# Antibody variants against a bacterial DUF4168 protein

The target was a bacterial DUF4168 domain-containing protein.

Target sequence: MKKLITLCLFALTLLLSSQNMTAQNTLEINAEANSKTKALRKTVKFEETKMDAVYKAYQSYGIAYKKIRSDLEGNADRLKKIDTFLDSQLGEILTEEQYIIYLKYFRDK

Starting antibody Fv, numbered sequentially along each chain: VH: QVQLVQSGAEVKKPGASVKVSCKAFGYTFTDSYMHWVRQAPGQGLEWVGWIKPDDGKTNYAQKFQGRVTMTRDTSISTAYMELSRLRSDDTAVYYCARNSGGGVGLAIWGQGTMVTVSS VL: DIQMTQSPSSVSASVGDRVTIACRASESIEYLLNWYQQRPGKAPQLLIYAVSILQSGVPSRFSGSGSGTDFTLTINSLQPEDFATYYCQQIDLKTSTFGGGTKLEIK

Predicted structure:
Amino acid sequence: MKKLITLCLFALTLLLSSQNMTAQNTLEINAEANSKTKALRKTVKFEETKMDAVYKAYQSYGIAYKKIRSDLEGNADRLKKIDTFLDSQLGEILTEEQYIIYLKYFRDK
Amino acid sequence: QVQLVQSGAEVKKPGASVKVSCKAFGYTFTDSYMHWVRQAPGQGLEWVGWIKPDDGKTNYAQKFQGRVTMTRDTSISTAYMELSRLRSDDTAVYYCARNSGGGVGLAIWGQGTMVTVSS
Amino acid sequence: DIQMTQSPSSVSASVGDRVTIACRASESIEYLLNWYQQRPGKAPQLLIYAVSILQSGVPSRFSGSGSGTDFTLTINSLQPEDFATYYCQQIDLKTSTFGGGTKLEIK
Repeated sequence: MKKLITLCLFALTLLLSSQNMTAQNTLEINAEANSKTKALRKTVKFEETKMDAVYKAYQSYGIAYKKIRSDLEGNADRLKKIDTFLDSQLGEILTEEQYIIYLKYFRDK
Repeated sequence: QVQLVQSGAEVKKPGASVKVSCKAFGYTFTDSYMHWVRQAPGQGLEWVGWIKPDDGKTNYAQKFQGRVTMTRDTSISTAYMELSRLRSDDTAVYYCARNSGGGVGLAIWGQGTMVTVSS
Repeated sequence: DIQMTQSPSSVSASVGDRVTIACRASESIEYLLNWYQQRPGKAPQLLIYAVSILQSGVPSRFSGSGSGTDFTLTINSLQPEDFATYYCQQIDLKTSTFGGGTKLEIK
């Protein structure tokens, strides 16, 4: 009886550790997206109502970037495509003035 | 459908003024800058300036400072460009243009207004 | 005001050719550069904005690259409708400047 309970707790710990490693990777992508969203807002001062859209753009970028991060030189064309897509999404979200500030001061930072 | 419709061709004498209009359709007029660009016959594009329709603020190319005035009437979704003290080298097609979708490219152009300055 | 220099001023090419047009800014403009096509008797049409972003409806044979002061427009596999004049445009918070244009003619 105590042995069975111990085995169940151990199996739960292994399952939680596996989920934590996957959740940790997702949390890292989302934390970076949130950090970039806040930094962009501080720089271009876009409206709070646009926070979610900007966050989703950076989140999508982070997911795609992670797939090529181990070999950026071998994926140079794909890196250019994901950078261009992020720029395009932000161009649809930001005002003309905000987008000029993004392109001038934020794009490669 | 988004479109910009400009006023008709003008013939002016040197020293006169011309006022070109640009009426916007199919979008919220105050949401984007209105740019003015001209093109002399056989020549390239030349940026004249912009106006922000929401507050009426303007900025002009240095070459046109003191001769150009851009205004708008938000009640009829219309922008105006007035060029004074006309010279023969002001003969050109004058375009109004705006960005589309929040980008910085001039995606929507009026049909152009020919202004001819001759004695 | 920033000066924009296009080269060449004209180029002759055949259908199917690859053409590269250059644009140079008098000072760094980062990614603040657009490209336009103008056919005779027509208003300009936006091809590319922010160096590399194709405007909706623009064929994928058009591409843009560069940053800072040196920029290029590349047209792969020229089509009959591509024979036109091409302009680059610098943008800023206050002003804008067009390049002098490049006329692309059929050989």

Every structure and binding outcome described here was predicted by computation, and none was measured.

## 1. Light-chain positions 51, 53 and 93

The first variant had three light-chain substitutions: alanine in place of Val51 and valine in place of Ile53 in CDR-L2, and isoleucine in place of Leu93 in CDR-L3. Val51 had made no lasting contact, Ile53 had rested against target Asp87 and Ser88, and Leu93 against target Glu97, Ile100 and Ile101.

Once these substitutions were in the sequence, predicted affinity was higher, and the variant became the working design. Ala51 also made no lasting contact, Val53 kept both partners, and Ile93 lost only target Ile101. Light-chain Ala50 gained a contact with target Tyr99. CDR-L2 may have settled more closely, but no single substitution could be credited.

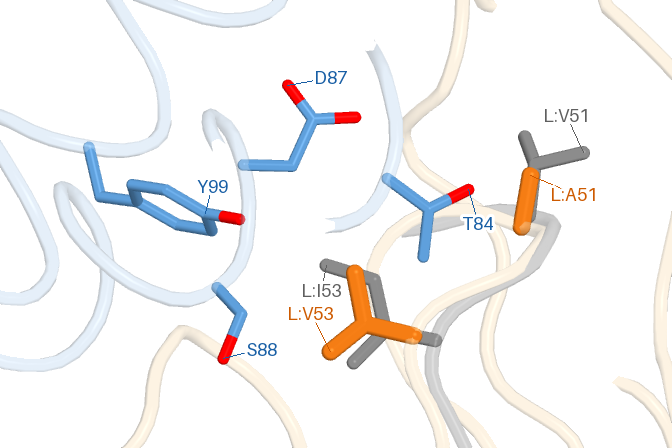
Light-chain valine in place of Ile53 and alanine in place of Val51, with old side chains gray, new ones orange, and target Thr84, Asp87, Ser88 and Tyr99 blue. Throughout, dashed lines are the polar contacts of just the one model drawn; only those that persist from model to model count as bonds in the text.

## 2. Light-chain positions 30, 31 and 93

The light chain received isoleucine in place of Glu30 and glycine in place of Tyr31, both in CDR-L1, and leucine in place of Ile93. Glu30 had touched target Lys104, and Ile93 target Glu97 and Ile100. Tyr31 had lain against target Leu103, Arg107 and Asp108, hydrogen-bonding to the last.

Introducing these substitutions was predicted to lower binding greatly, and no reliable bound arrangement emerged. Since the starting design had accommodated Leu93, the CDR-L1 changes were the likelier cause.

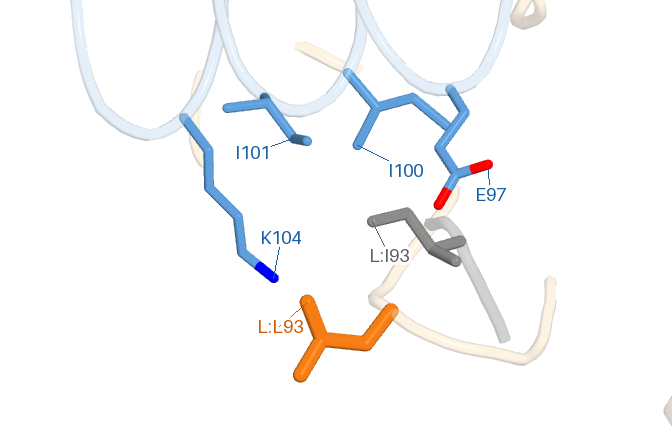
Light-chain leucine in place of Ile93, overlaid on the earlier pose beside target Glu97, Ile100, Ile101 and Lys104.

## 3. Heavy-chain position 103

Serine was put in place of heavy-chain Gly103, a CDR-H3 residue whose backbone hydrogen-bonded to that of target Gly91.

With serine, the antibody was expected to bind about as before, and the substitution was not kept. The hydrogen bond persisted, presumably because it required no particular side-chain group.

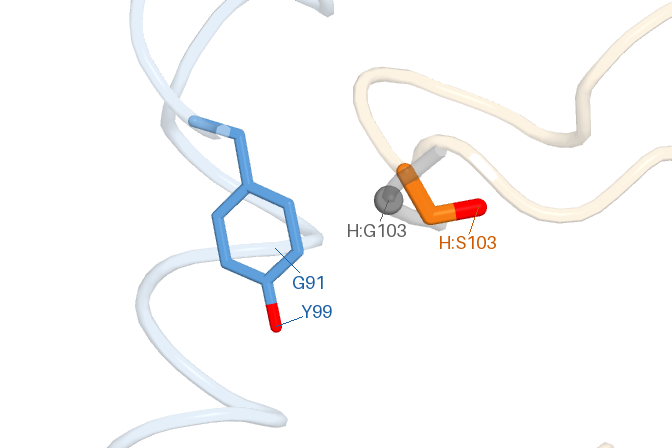
Heavy-chain serine in place of Gly103, with target Gly91 and Tyr99.

## 4. Light-chain position 92

This variant carried phenylalanine in place of light-chain Asp92, which had formed a salt bridge from CDR-L3 to target Lys104.

The prediction classed it as strongly affinity-reducing. The complex could not be modelled with confidence, but a neutral ring cannot form a salt bridge, and the lost charge pairing probably mattered.

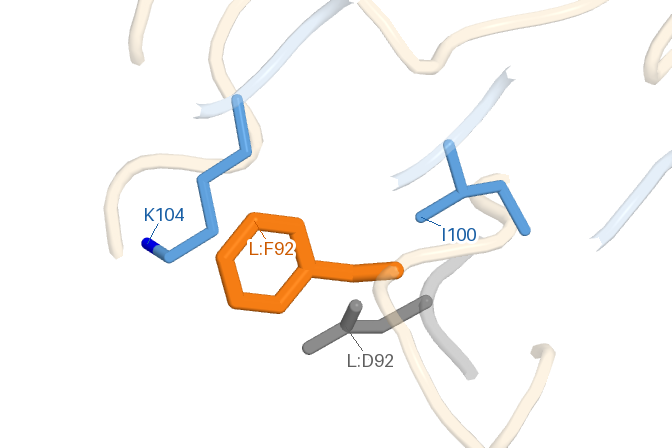
Light-chain phenylalanine in place of Asp92, with target Ile100 and Lys104.

## 5. Light-chain position 50

Tryptophan stood in place of light-chain Ala50, a CDR-L2 residue nestled against target Tyr99 and Leu103.

This variant's computed binding was far weaker than that of the working design, and its placement was uncertain. A space suited to a methyl group probably could not hold an indole ring.

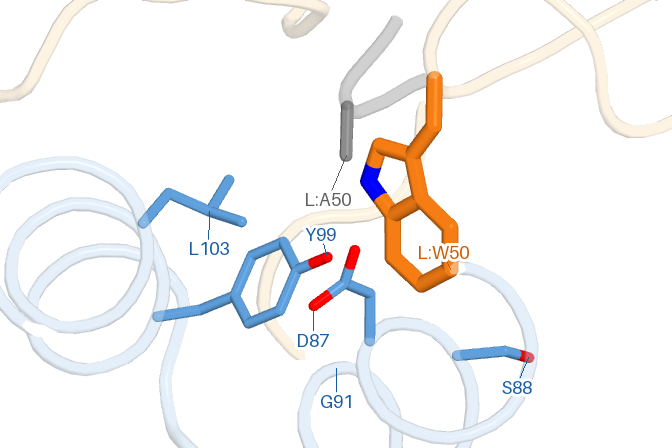
Light-chain tryptophan in place of Ala50, with target Asp87, Ser88, Gly91, Tyr99 and Leu103.

## 6. Light-chain position 31

Tryptophan was tried in place of light-chain Tyr31, which had contacted target Leu103, Arg107 and Asp108 and hydrogen-bonded to the aspartate.

Once tryptophan was present, predicted affinity was much lower, with no dependable structure of the complex. Aromatic character alone seemed insufficient; tyrosine's size or hydrogen-bonding geometry may have been needed.

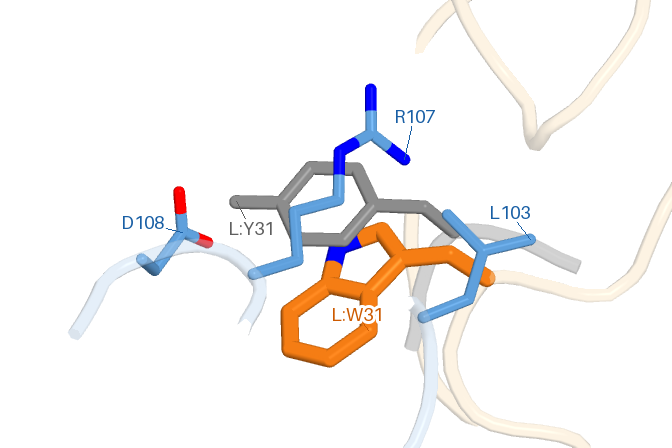
Light-chain tryptophan in place of Tyr31, with target Leu103, Arg107 and Asp108.

## 7. Light-chain position 93

The next variant had tyrosine in place of light-chain Ile93, which had leaned on target Glu97 and Ile100.

Introducing tyrosine sharply lowered predicted binding and left the contacts unresolved. Leucine and isoleucine had both fitted here, suggesting that the longer, rigid ring crowded the target helix.

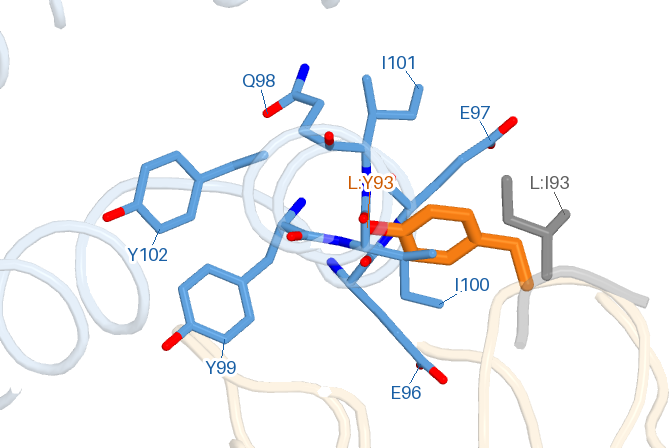
Light-chain tyrosine in place of Ile93, overlaid on the earlier pose beside target Glu96 through Tyr102.

## 8. Light-chain position 32

Tryptophan went in place of light-chain Leu32, a CDR-L1 residue seated among target Ile100, Leu103 and Lys104.

With tryptophan, the antibody was expected to bind far less avidly, and it found no convincing position on the target. The patch formed by these neighbouring helical turns probably had room for leucine but not for a double ring.

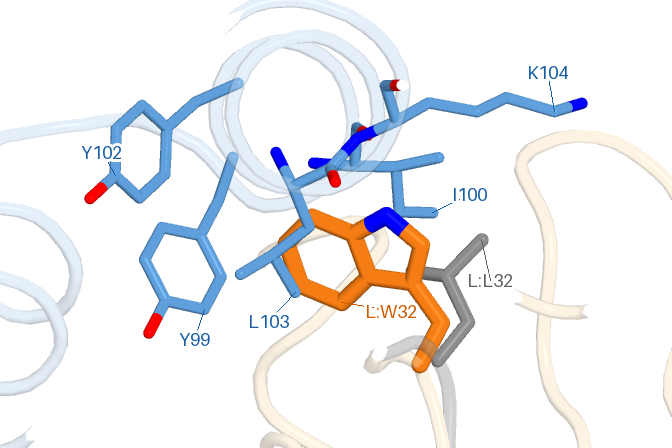
Light-chain tryptophan in place of Leu32, overlaid on the earlier pose near target Ile100, Leu103 and Lys104.

## 9. Heavy-chain position 33

Phenylalanine was put in place of heavy-chain Tyr33 in CDR-H1. In the working design, the tyrosine had only grazed target Glu96 and Glu97.

The prediction classed this variant as strongly affinity-enhancing, and it became the working design. Phe33 lay against both glutamates and made a backbone hydrogen bond with target Glu96, while heavy-chain Lys52 in CDR-H2 gained a salt bridge to target Glu97. Removing the hydroxyl may have let the heavy chain sit closer to this acidic pair.

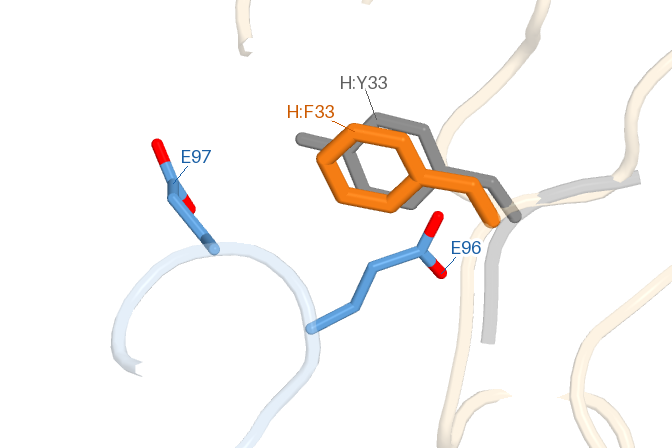
Heavy-chain phenylalanine in place of Tyr33, with target Glu96 and Glu97.

## 10. Light-chain positions 30, 32 and 49

The light chain took aspartate in place of Glu30, isoleucine in place of Leu32, and aspartate in place of framework Tyr49. Glu30 had touched target Lys104, Leu32 target Ile100 and Leu103, and Tyr49 target Tyr99.

Modelled binding was far weaker than that of the working design, and no trustworthy contacts could be assigned. A shorter acid, altered branching or the loss of an aromatic contact could each have contributed.

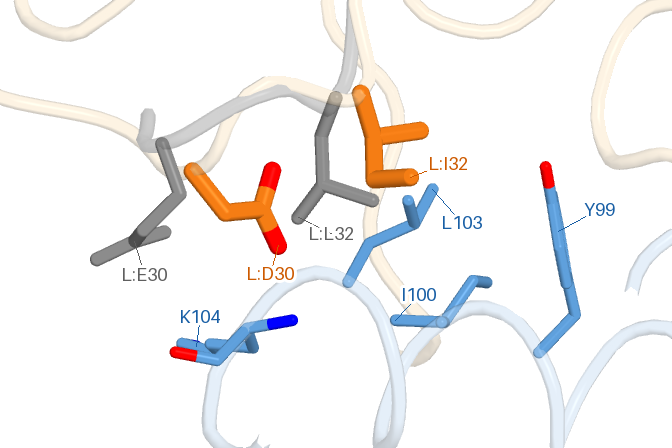
Light-chain isoleucine in place of Leu32 and aspartate in place of Glu30, overlaid on the earlier pose beside target Tyr99, Ile100, Leu103 and Lys104.

## 11. Light-chain position 30

Here the only substitution was isoleucine in place of light-chain Glu30, the neighbour of target Lys104.

Once isoleucine was in the sequence, predicted affinity was much lower and the binding geometry unclear. Although Glu30 had shown no salt bridge, its negative charge may have complemented the lysine. This substitution alone could have accounted for the decline in variant 2.

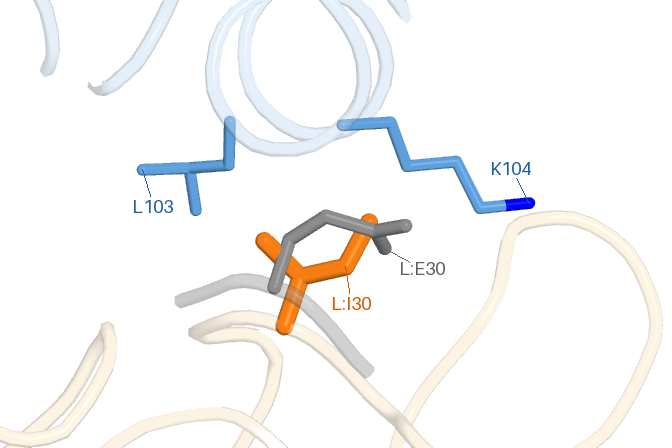
Light-chain isoleucine in place of Glu30, with target Leu103 and Lys104.

## 12. Light-chain positions 31, 32 and 49

This light chain carried proline in place of Tyr31 and histidine in place of both Leu32 and Tyr49. Tyr31 had met target Arg107 and Asp108, Leu32 target Ile100 and Leu103, and Tyr49 target Tyr99.

Introducing the three was predicted to lower binding greatly, and no well-defined complex resulted. Proline may have distorted CDR-L1, and the polar histidines may have suited the largely hydrophobic surface poorly, but these effects could not be separated.

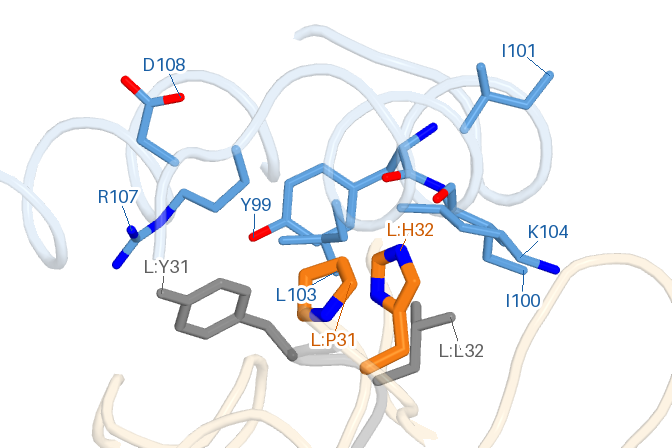
Light-chain histidine in place of Leu32 and proline in place of Tyr31, overlaid on the earlier pose near target Ile100, Leu103, Arg107 and Asp108.

## 13. Heavy-chain position 32

Glycine stood in place of heavy-chain Ser32, a CDR-H1 residue that had merely brushed target Glu96.

With glycine, the antibody was expected to bind more avidly, and this became the working design. Gly32 made no persistent contact. Heavy-chain Asn99 came to rest against target Glu96, while heavy-chain His35 lost its hydrogen bond to that residue. This exchange did not clearly explain the gain, though glycine may have allowed a more favorable loop shape.

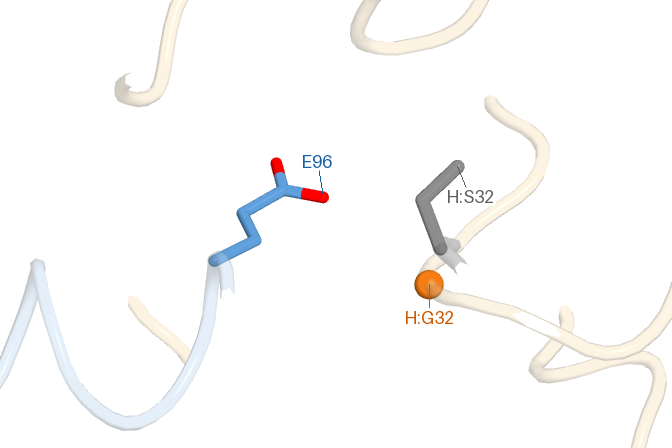
Heavy-chain glycine in place of Ser32, with target Glu96.

## 14. Light-chain position 92

Tyrosine was tried in place of light-chain Asp92, the salt-bridge partner of target Lys104.

The prediction classed it as strongly affinity-reducing and gave no secure binding orientation. As with phenylalanine, lost charge or added bulk was the likely cause, and a hydroxyl apparently could not compensate.

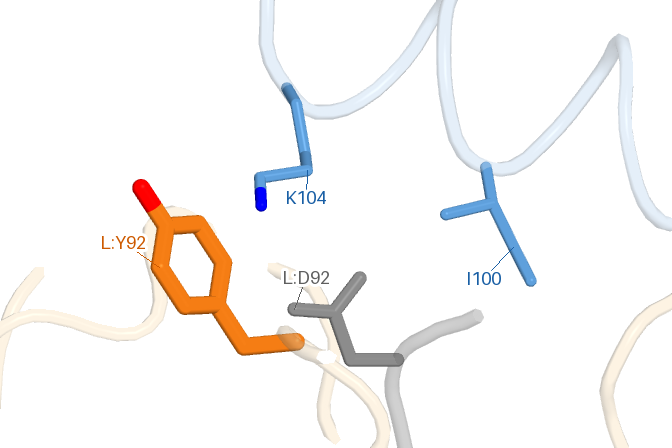
Light-chain tyrosine in place of Asp92, overlaid on the earlier pose beside target Ile100 and Lys104.

## 15. Light-chain position 31

Glycine went in place of light-chain Tyr31, which had rested on target Arg107 and Asp108 and hydrogen-bonded to the latter.

Computed binding was far weaker than that of the working design. Gly31 kept none of those interactions and only skimmed target Leu103. Together with the tryptophan variant, this suggested that the target loop favored tyrosine's particular reach and polarity.

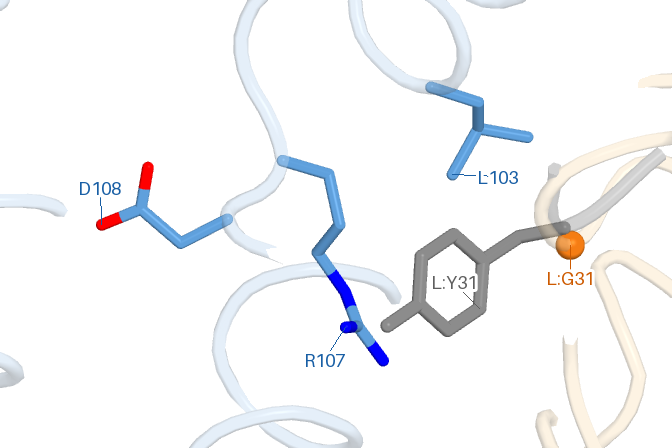
Light-chain glycine in place of Tyr31, with target Leu103, Arg107 and Asp108.

## The resulting design

Variant 13 was the best overall, with predicted binding far stronger than that of the start. It carried light-chain Ala51, Val53 and Ile93 together with heavy-chain Gly32 and Phe33.

Final sequence: VH: QVQLVQSGAEVKKPGASVKVSCKAFGYTFTDGFMHWVRQAPGQGLEWVGWIKPDDGKTNYAQKFQGRVTMTRDTSISTAYMELSRLRSDDTAVYYCARNSGGGVGLAIWGQGTMVTVSS VL: DIQMTQSPSSVSASVGDRVTIACRASESIEYLLNWYQQRPGKAPQLLIYAASVLQSGVPSRFSGSGSGTDFTLTINSLQPEDFATYYCQQIDIKTSTFGGGTKLEIK

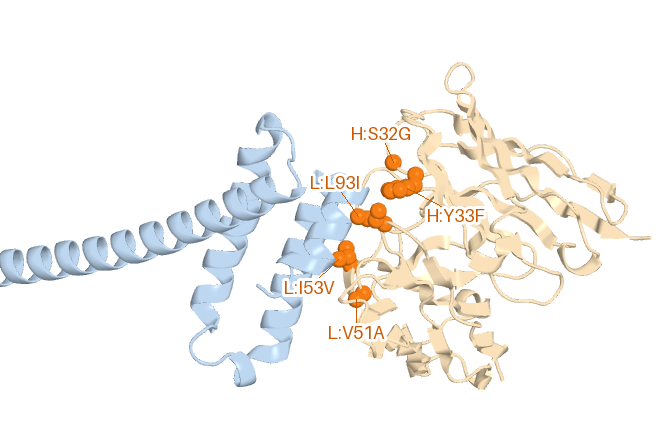
The whole final complex, with the target pale blue, the antibody pale orange, and side chains that differ from the start as orange spheres.

## What the target wants from a binder

In the light chain, the predictions favored modest hydrophobic side chains against the target helix from Tyr99 to Lys104: leucine at 32, alanine at 50, and isoleucine or leucine at 93. They also favored the acidic light-chain Glu30 and Asp92 beside target Lys104, and light-chain Tyr31 against target Arg107 and Asp108.

In the heavy chain, they favored Gly32 followed by Phe33, whose ring met target Glu96 and Glu97, with heavy-chain Lys52 pairing with the latter. Heavy-chain position 103 bonded through its backbone and accepted glycine or serine.

Other contacts in the final model were never tested singly. These included heavy-chain Val104 with target Tyr99 and Ile100, and light-chain Tyr49, Ser52 and Val53 with target Tyr99, Thr84 and the Asp87–Ser88 pair, respectively.

The predictions argued against large aromatic residues at light-chain positions 32, 50, 92 and 93, against trading either acid near target Lys104 for a hydrophobic residue, and against glycine or tryptophan in place of light-chain Tyr31.